# Fitting a minibinder to a Parabacteroides lipocalin-like protein

The binder covers a patch of beta strands and adjoining loops on a lipocalin-like domain-containing protein from Parabacteroides. Phenylalanine and leucine side chains give the patch a hydrophobic centre, bordered by polar and charged groups.

Target sequence: MVRKVLACLLVGFLLTSCDSYTTDMEGKWQLERIESESGISQVDTVWYNFQTSLFQYQIYDQSTRSYRTSDGFNTYEKDKLVLRLFSENILPYTDWNTSVRDFIVEKKNRNALILSSEGKKYYFRRF

Starting binder, 92 residues: SIKKLLKEVKGMIDFKEIGLMVEKIFDYFEDEEEIKKMVKEYREAVITNLKRRARKFLKKKGEEKYAEEIIKEAKKVIEEEFEEELEENLNQ

The two are predicted to dock like this:
């Protein structure tokens, strides 16, 4: 509705946004490597993208020279990060077996993110 | 004051994200039961993430003792927003 936009402009002028607080996951995170029992796999075509509660899986598909994305949301509590995708259509291009994956956050700072799941460690850098 | 803290925590609610994501859920699914289920799951994710952010903020301020009261009020705002978004998308 058009009237919502006008009210937001007036309110935004008078209020301080809490978005200035560092959000835990926000941003684009490029996968660098996956460490498992079988060794280390170098990866540079995958991104995990986050906003407040949003999650997007992004992968570069060389066969079409374009990106594939799938949207969903994240739930982050203590050291557990649950990522859910709305659709299974991207799964064949990924190492996901289901549309929901549970991760443990092993490390998180401004430039590095390490997630673990089912014996694998995923090393990301902030893009 | 507790009023200032509540205002800050309410400011953590991303109303734009909620509106856009509820619309996306309506676009991805055709079955109304699936839509309601997914909206409910997303709402719970938003609430869980807000609780974590609010507790972290209040802990930094030395005001964690007010966390339950503040989160209760912020949760109410989130639930009202989701109710509003659901109604808008169902009615078109």
């Amino acid at each position: 509705m058009v009237r919502k936009v006008l009210a937001c402009l007036l309110v935004g002028f008078l209020l301080t946004s809490c978005d200035s607080y560092t959000t835990d996951m926000e941003g684009k995170w490029q996968l660098e490597r996956i460490e498992s029992e079988s060794g280390i796999s170098q990866v540079d075509t995958v991104w995990y993208n986050f906003q407040t509660s949003l999650f997007q899986y992004q992968i570069y598909d060389q066969s079409t020279r374009s990106y594939r994305t799938s949207d969903g949301f994240n739930t982050y509590e203590k050291d557990k990060l649950v990522l859910r995708l709305f659709s299974e259509n991207i799964l064949p291009y990924t190492d996901w077996n289901t549309s929901v994956r549970d991760f443990i956050v092993e490390k998180k700072n401004r430039n590095a993110l390490i997630l673990s799941s089912e014996g694998k460690k995923y090393y990301f850098r902030r893009f | 004051s507790i009023k200032k803290l509540l205002k800050e925590v309410k400011g953590m609610i991303d109303f734009k994200e909620i509106g856009l994501m509820v619309e996306k859920i309506f676009d991805y699914f055709e079955d109304e039961e699936e839509i309601k289920k997914m909206v409910k799951e997303y709402r719970e994710a938003v609430i869980t993430n807000l609780k974590r952010r609010a507790r972290k903020f209040l802990k930094k301020k030395g005001e964690e003792k007010y966390a339950e009261e503040i989160i209760k009020e912020a949760k109410k705002v989130i639930e009202e927003e989701f109710e509003e978004e659901l109604e808008e998308n169902l009615n078109q």

Initially, the binder's helix 2 lies against target S53, L54, D71, F86 and S87, while helix 3 crosses the strand carrying target F73 through E77. Each step applies swaps to the template, meaning the best design so far. All structures and binding effects here are computed, not measured, and may be mistaken.

## Step 1

With E8->Y and E17->L, the design is predicted to bind worse. In helix 2, binder E17 hydrogen-bonds to the backbone of target S53. Leucine rests against target Q51, T52 and L54 but cannot supply that bond, which may contribute. Binder Y8, in helix 1, finds no lasting contact. The starting design remains the template.

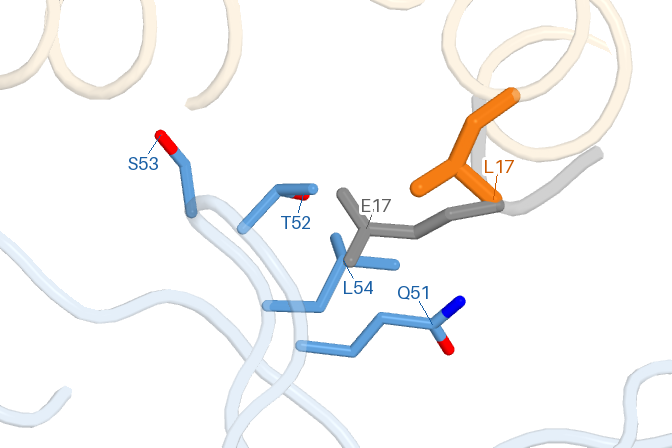
E17->L beside target Q51, T52, S53 and L54, with the old side chain gray, the new one orange and target residues blue. In every panel, a dashed line is a polar contact in that particular model; a bond that most other predictions lack is treated as absent in the text.

## Step 2

Combining E17->Q, Y28->W and E41->Q makes predicted binding far worse. In the template, binder E17 bonds to target S53, binder Y28 lies against target F86 and S87, and binder E41 forms a salt bridge with target R84. Glutamine removes the charges and tryptophan adds bulk, but the variant cannot be placed reliably, so the cause stays open.

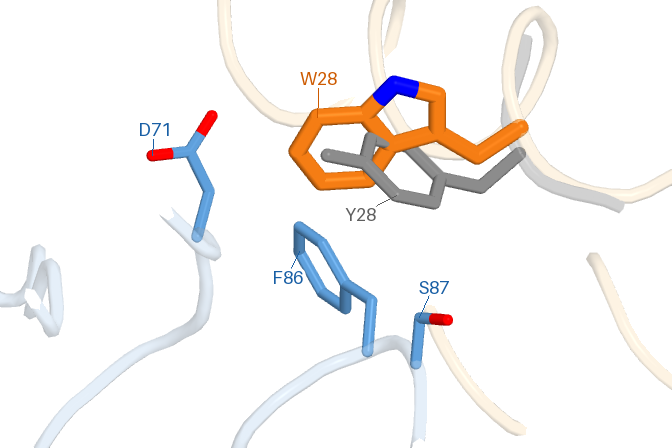
Y28->W near target D71, F86 and S87, with the variant superimposed on the template's pose.

## Step 3

The helix 3 swaps A45->H, V46->T and K61->F give a design predicted to bind far worse. Binder A45 sits against target F73, binder V46 grazes target S53, and binder K61 has no steady partner. Histidine might crowd the phenylalanine ring, though there is no dependable pose to confirm it.

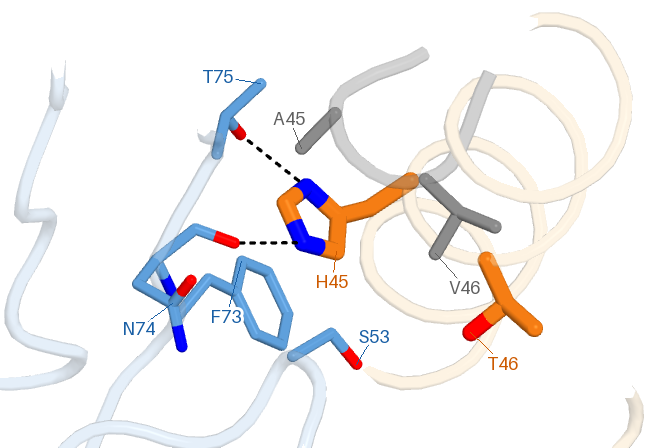
A45->H and V46->T with target S53, F73, N74 and T75.

## Step 4

After L20->Q, K24->L and K36->R, the design is predicted to bind better. Binder position 24, in helix 2, trades a salt bridge with target D71 for packing against target D71 and F86, plausibly extending the hydrophobic contact. Binder E17 also gains a bond to the backbone of target T52. The other swapped residues make no stable contact, but their contribution cannot be separated. All three swaps enter the template.

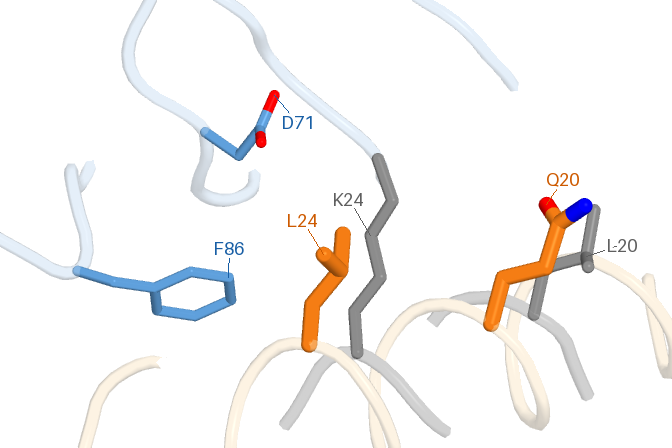
K24->L and L20->Q with target D71 and F86.

## Step 5

Predicted binding is essentially unchanged by G19->R and F29->L. Binder position 19 engages nothing either way. At binder loop position 29, leucine only brushes target F86, where phenylalanine packs against it, suggesting that this aromatic contact is dispensable. Neither swap is kept.

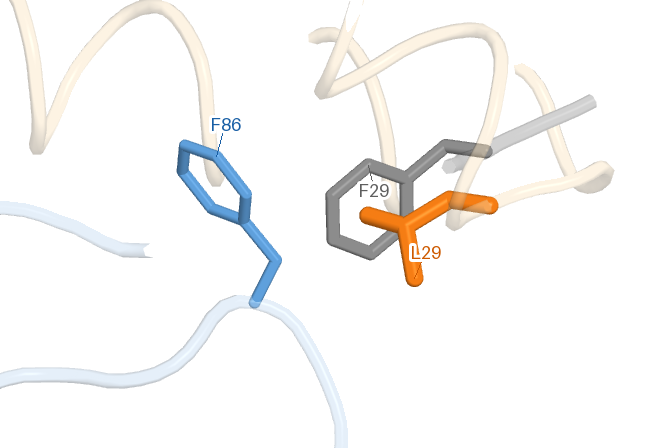
F29->L beside target F86.

## Step 6

A variant carrying E17->Y and Y42->T is predicted to bind worse. Binder E17 bonds to the backbone of target T52, S53 and L54, whereas tyrosine bonds to target Q51. Binder D14 also loses hold of target T52. In helix 3, binder T42 still meets target F73, but offers less surface than a ring. Either swap could be responsible.

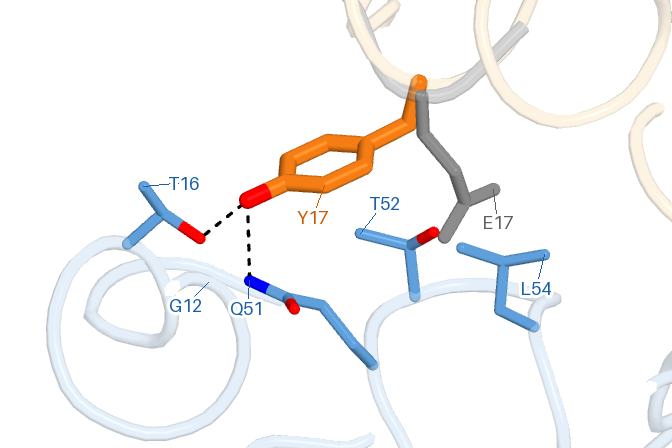
E17->Y near target Q51, T52 and L54, with the old binder superimposed on the new pose.

## Step 7

E17->D, E84->K and E85->V together worsen predicted binding. Aspartate keeps the charge but is one carbon shorter, and it bonds to target Q51 and T52 in place of the backbone from T52 to L54. Charge alone apparently does not preserve that arrangement. The other swaps lie in helix 4 without steady target contacts, though indirect effects are possible.

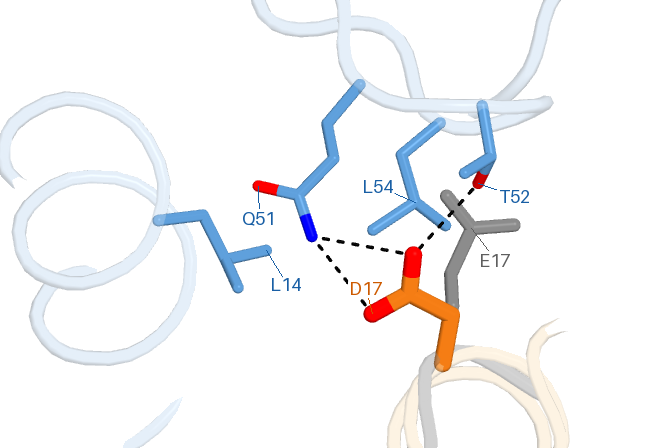
E17->D near target Q51, T52 and L54, with the old binder overlaid on the new pose.

## Step 8

With G19->R and M21->G in helix 2, the design is predicted to bind better. Binder M21 presses against target L54, G72, F73 and F86, while glycine scarcely reaches that surface. Meanwhile, binder Y42 gains contact with target L54. Removing bulk may let the helices settle more comfortably, despite glycine's usual cost to helix stability. Binder R19 has no steady partner and brought no evident gain in step 5, making glycine the likelier contributor, though it is not tested alone. Both swaps join the template.

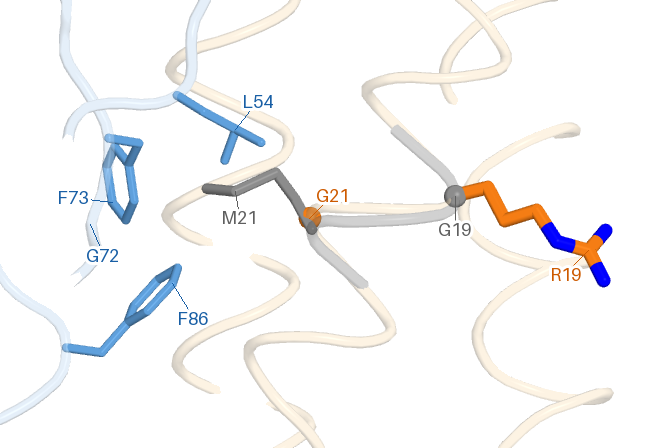
M21->G and G19->R with target L54, G72, F73 and F86.

## Step 9

The combination D14->E, E17->S and F29->Y is predicted to bind about as well as the template. Binder S17 gives up glutamate's backbone bonds and bonds to target D19, Q51 and T52. From a loop, binder E14 now bonds to target T52 and S53, perhaps compensating. Binder Y29 adds a bond to the backbone of target F86, while binder R52 loses its bond to target Y76. The template stays.

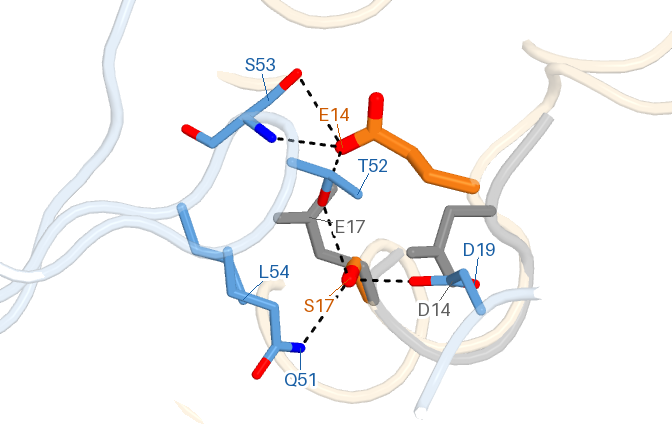
E17->S and D14->E near target D19, Q51, T52 and S53, with the old binder overlaid on the new pose.

## Step 10

Swapping E17->R and I25->V leaves predicted binding about level. Binder V25 preserves the contact with target F86. Arginine abandons the backbone bonds for a bond to target Q51, and binder D14 picks up contact with target T52. Glutamate therefore seems replaceable here, although the contacts do not explain why a charge reversal is tolerated. Neither swap is adopted.

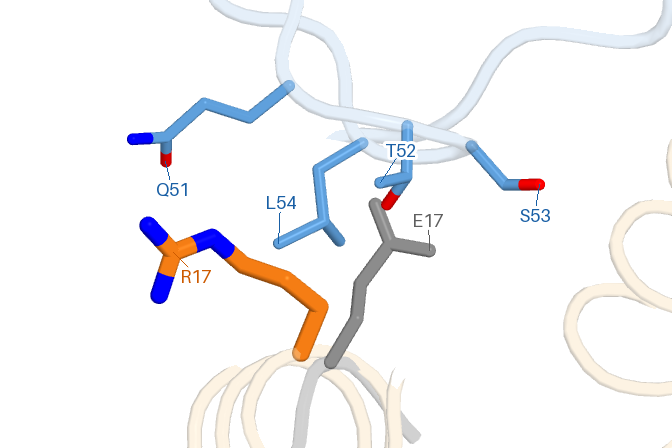
E17->R beside target Q51, T52, S53 and L54.

## Step 11

With Q20->E, Y42->A and N89->L, the design is predicted to bind far worse. Binder Y42 spans target L54 and F73, while alanine reaches only F73, possibly leaving a hollow over the hydrophobic centre. Binder position 20 skims target Q51 and L54 either way, though its new charge could matter. Binder position 89 stays out of contact.

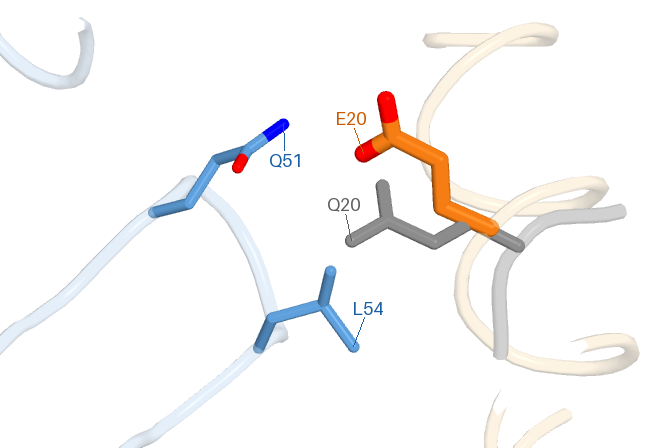
Q20->E beside target Q51 and L54.

## Step 12

Y28->E paired with Y42->G is predicted to bind worse. Binder E28 still meets target F86 and bonds to target S87, but tyrosine's hydrogen bonds to target D71 disappear. Binder G42 loses target L54 and hardly reaches F73. New contacts, including binder I25 against target F73, apparently fail to make up for the missing rings.

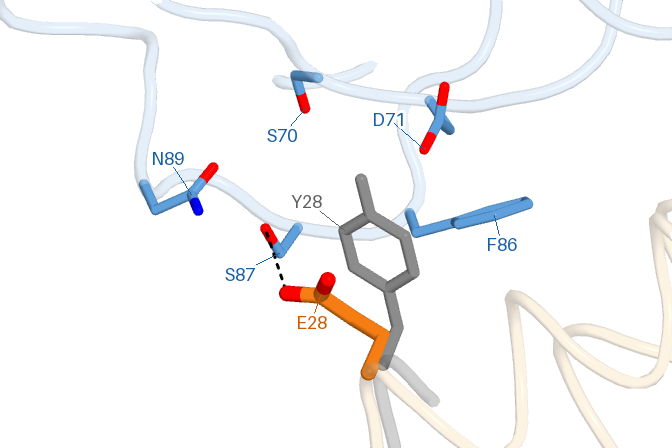
Y28->E with target S70, D71, F86 and S87.

## Step 13

Predicted binding is far worse after Q20->V, G21->Q and Y42->I. Binder V20 and Q21 both contact target L54, while position 42 leaves it and lies against target F73 and F86. Binder E17 loses its bond to the backbone of target T52. Refilling the space at binder position 21 may disturb the fit, but losing the tyrosine is another candidate.

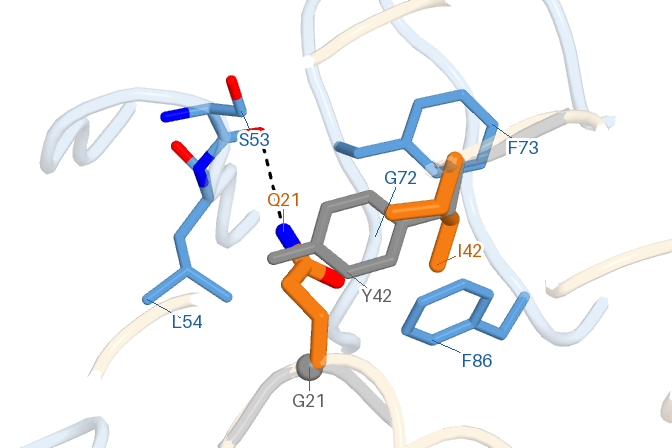
Y42->I and G21->Q near target L54, F73 and F86, with the old binder superimposed on the new pose.

## Step 14

The variant with Y28->T and N49->Q is predicted to bind worse. Threonine keeps contact with target F86 and S87 but loses D71. In helix 3, binder N49 bonds to target S53 and the backbone of N74 and Y76. The longer glutamine instead bonds to target N74 and the backbone of T52. Both swaps change reach, which may spoil the polar geometry.

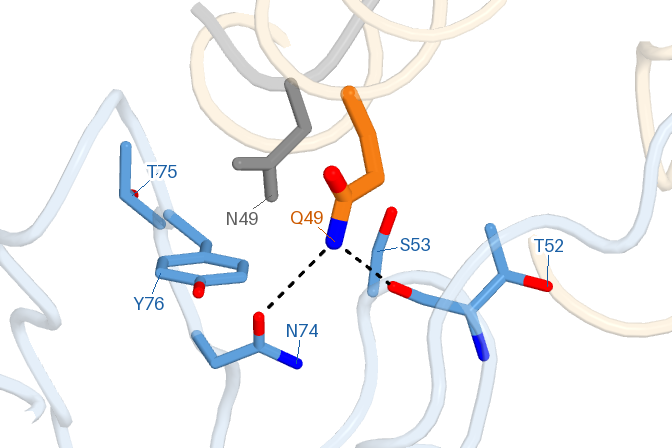
N49->Q with target T52, S53, N74 and Y76.

## Step 15

E17->R with G21->K yields a design predicted to bind far worse. No reliable pose emerges to compare with the template, where binder E17 holds the target backbone and binder G21 just skirts target L54 and F86. Since arginine is tolerated in step 10, suspicion falls on lysine, a long charged side chain facing a hydrophobic surface.

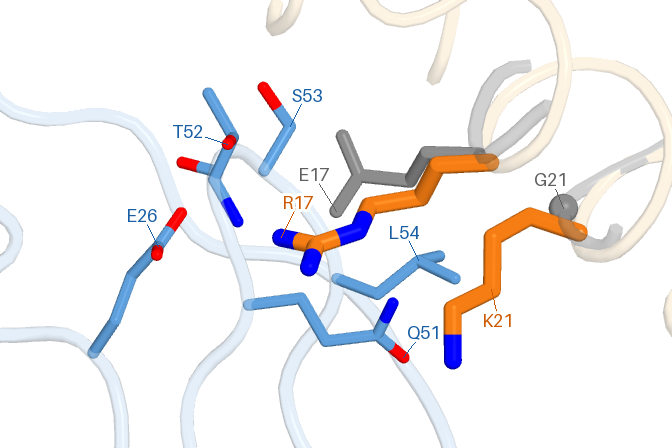
E17->R and G21->K near target Q51, T52, S53 and L54, with the variant overlaid on the template's pose.

## Step 16

L24->R and F29->L make little difference to predicted binding. Binder L24 touches target D71, and arginine keeps that contact while adding a salt bridge to it and packing against target F86. Position 24 thus does not seem to require a hydrophobic residue. Binder L29 again loses most contact with target F86. The template is unchanged.

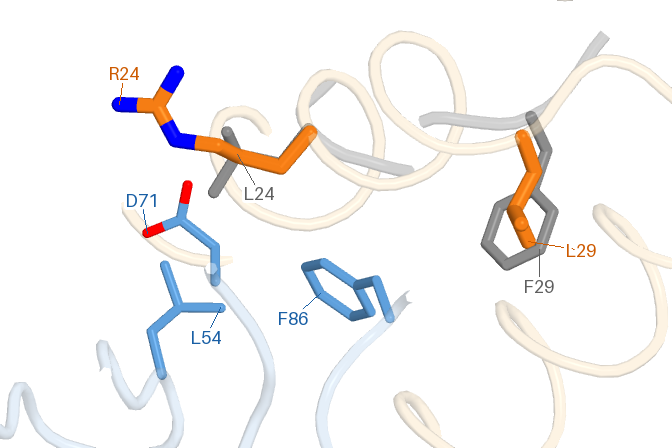
L24->R and F29->L with target L54, D71 and F86.

## Step 17

Given E17->L, K56->Q and K60->Q, the design is predicted to bind worse. Leucine touches target Q51 and T52 but forms no hydrogen bond, echoing step 1. Neither helix 3 lysine has a steady partner in the template, and a new bond from binder Q56 to target T23 is apparently insufficient compensation.

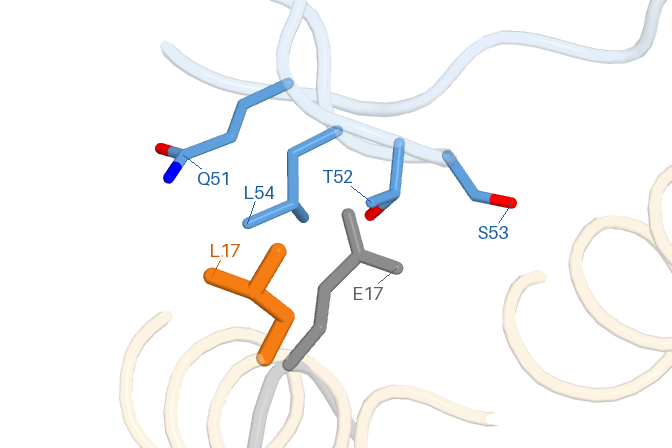
E17->L beside target Q51, T52, S53 and L54.

## Step 18

Together, E17->K, Y28->W and E41->A make predicted binding far worse. Lysine bonds to target Q51 instead of the neighbouring backbone. Tryptophan covers target F86, S87 and N89 without tyrosine's bonds to D71, and alanine removes the salt bridge to target R84. These polar losses may add up, but their shares are unknown.

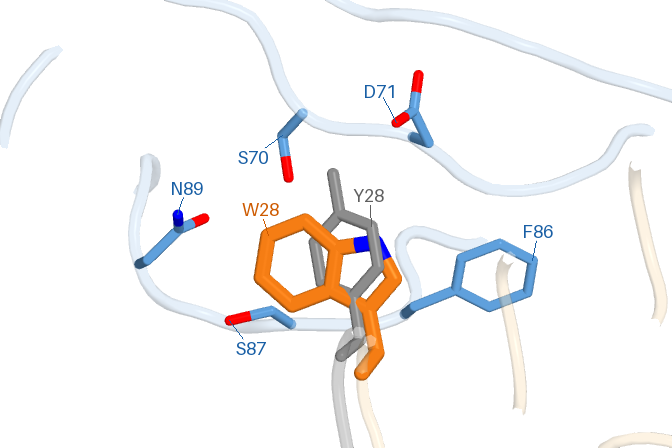
Y28->W with target D71, F86, S87 and N89.

## Step 19

The design carrying E17->Q, N49->S and R52->A is predicted to bind far worse. Glutamine retains a backbone bond only to target S53. Serine loses asparagine's bonds to target S53, N74 and Y76, and alanine loses arginine's bond and packing at target Y76. Helix 3 probably loses much of its grip on that strand.

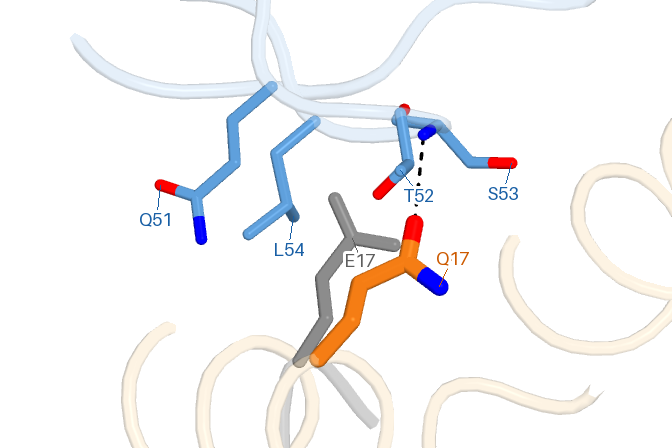
E17->Q beside target Q51, T52, S53 and L54.

## What this target wants from a binder

The best design is the template from step 8, carrying G19->R, L20->Q, M21->G, K24->L and K36->R. It is predicted to bind far better than the start, with a confidently modelled interface.

Final sequence: SIKKLLKEVKGMIDFKEIRQGVELIFDYFEDEEEIRKMVKEYREAVITNLKRRARKFLKKKGEEKYAEEIIKEAKKVIEEEFEEELEENLNQ

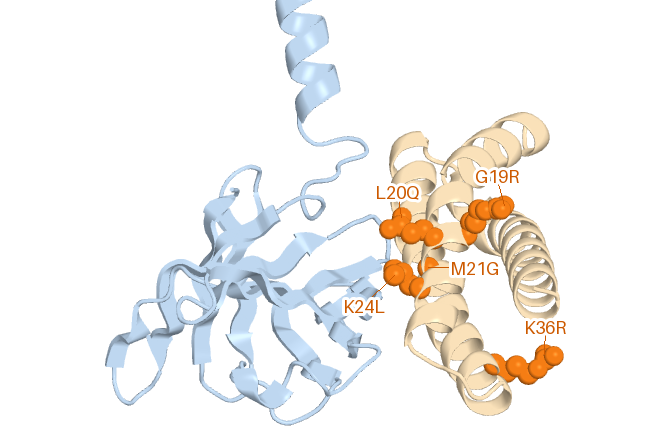
The final complex, with the target pale blue, the binder pale orange and side chains that differ from the start as orange spheres.

The predictions favor covering target L54, F73 and F86 with hydrophobic and aromatic side chains, here binder I25, M38, Y42 and A45, while leaving room with glycine at binder position 21. Around that centre, they favor polar groups of suitable reach: binder Y28 for target D71, binder E41 for target R84, and binder N49 and R52 for the target backbone around N74 and Y76.

At binder position 17, glutamate suits the backbone of target T52 through L54, although serine and arginine are tolerated in particular combinations. Binder position 24 accepts leucine or arginine, and position 29 accepts phenylalanine, leucine or tyrosine.

Because every step combines swaps, preferences at single positions remain inferences. On the binder, the predictions argue against long side chains at 21, leucine at 17, added bulk at 45, replacing the tyrosines at 28 and 42, and stripping the polar contacts from 41, 49 and 52.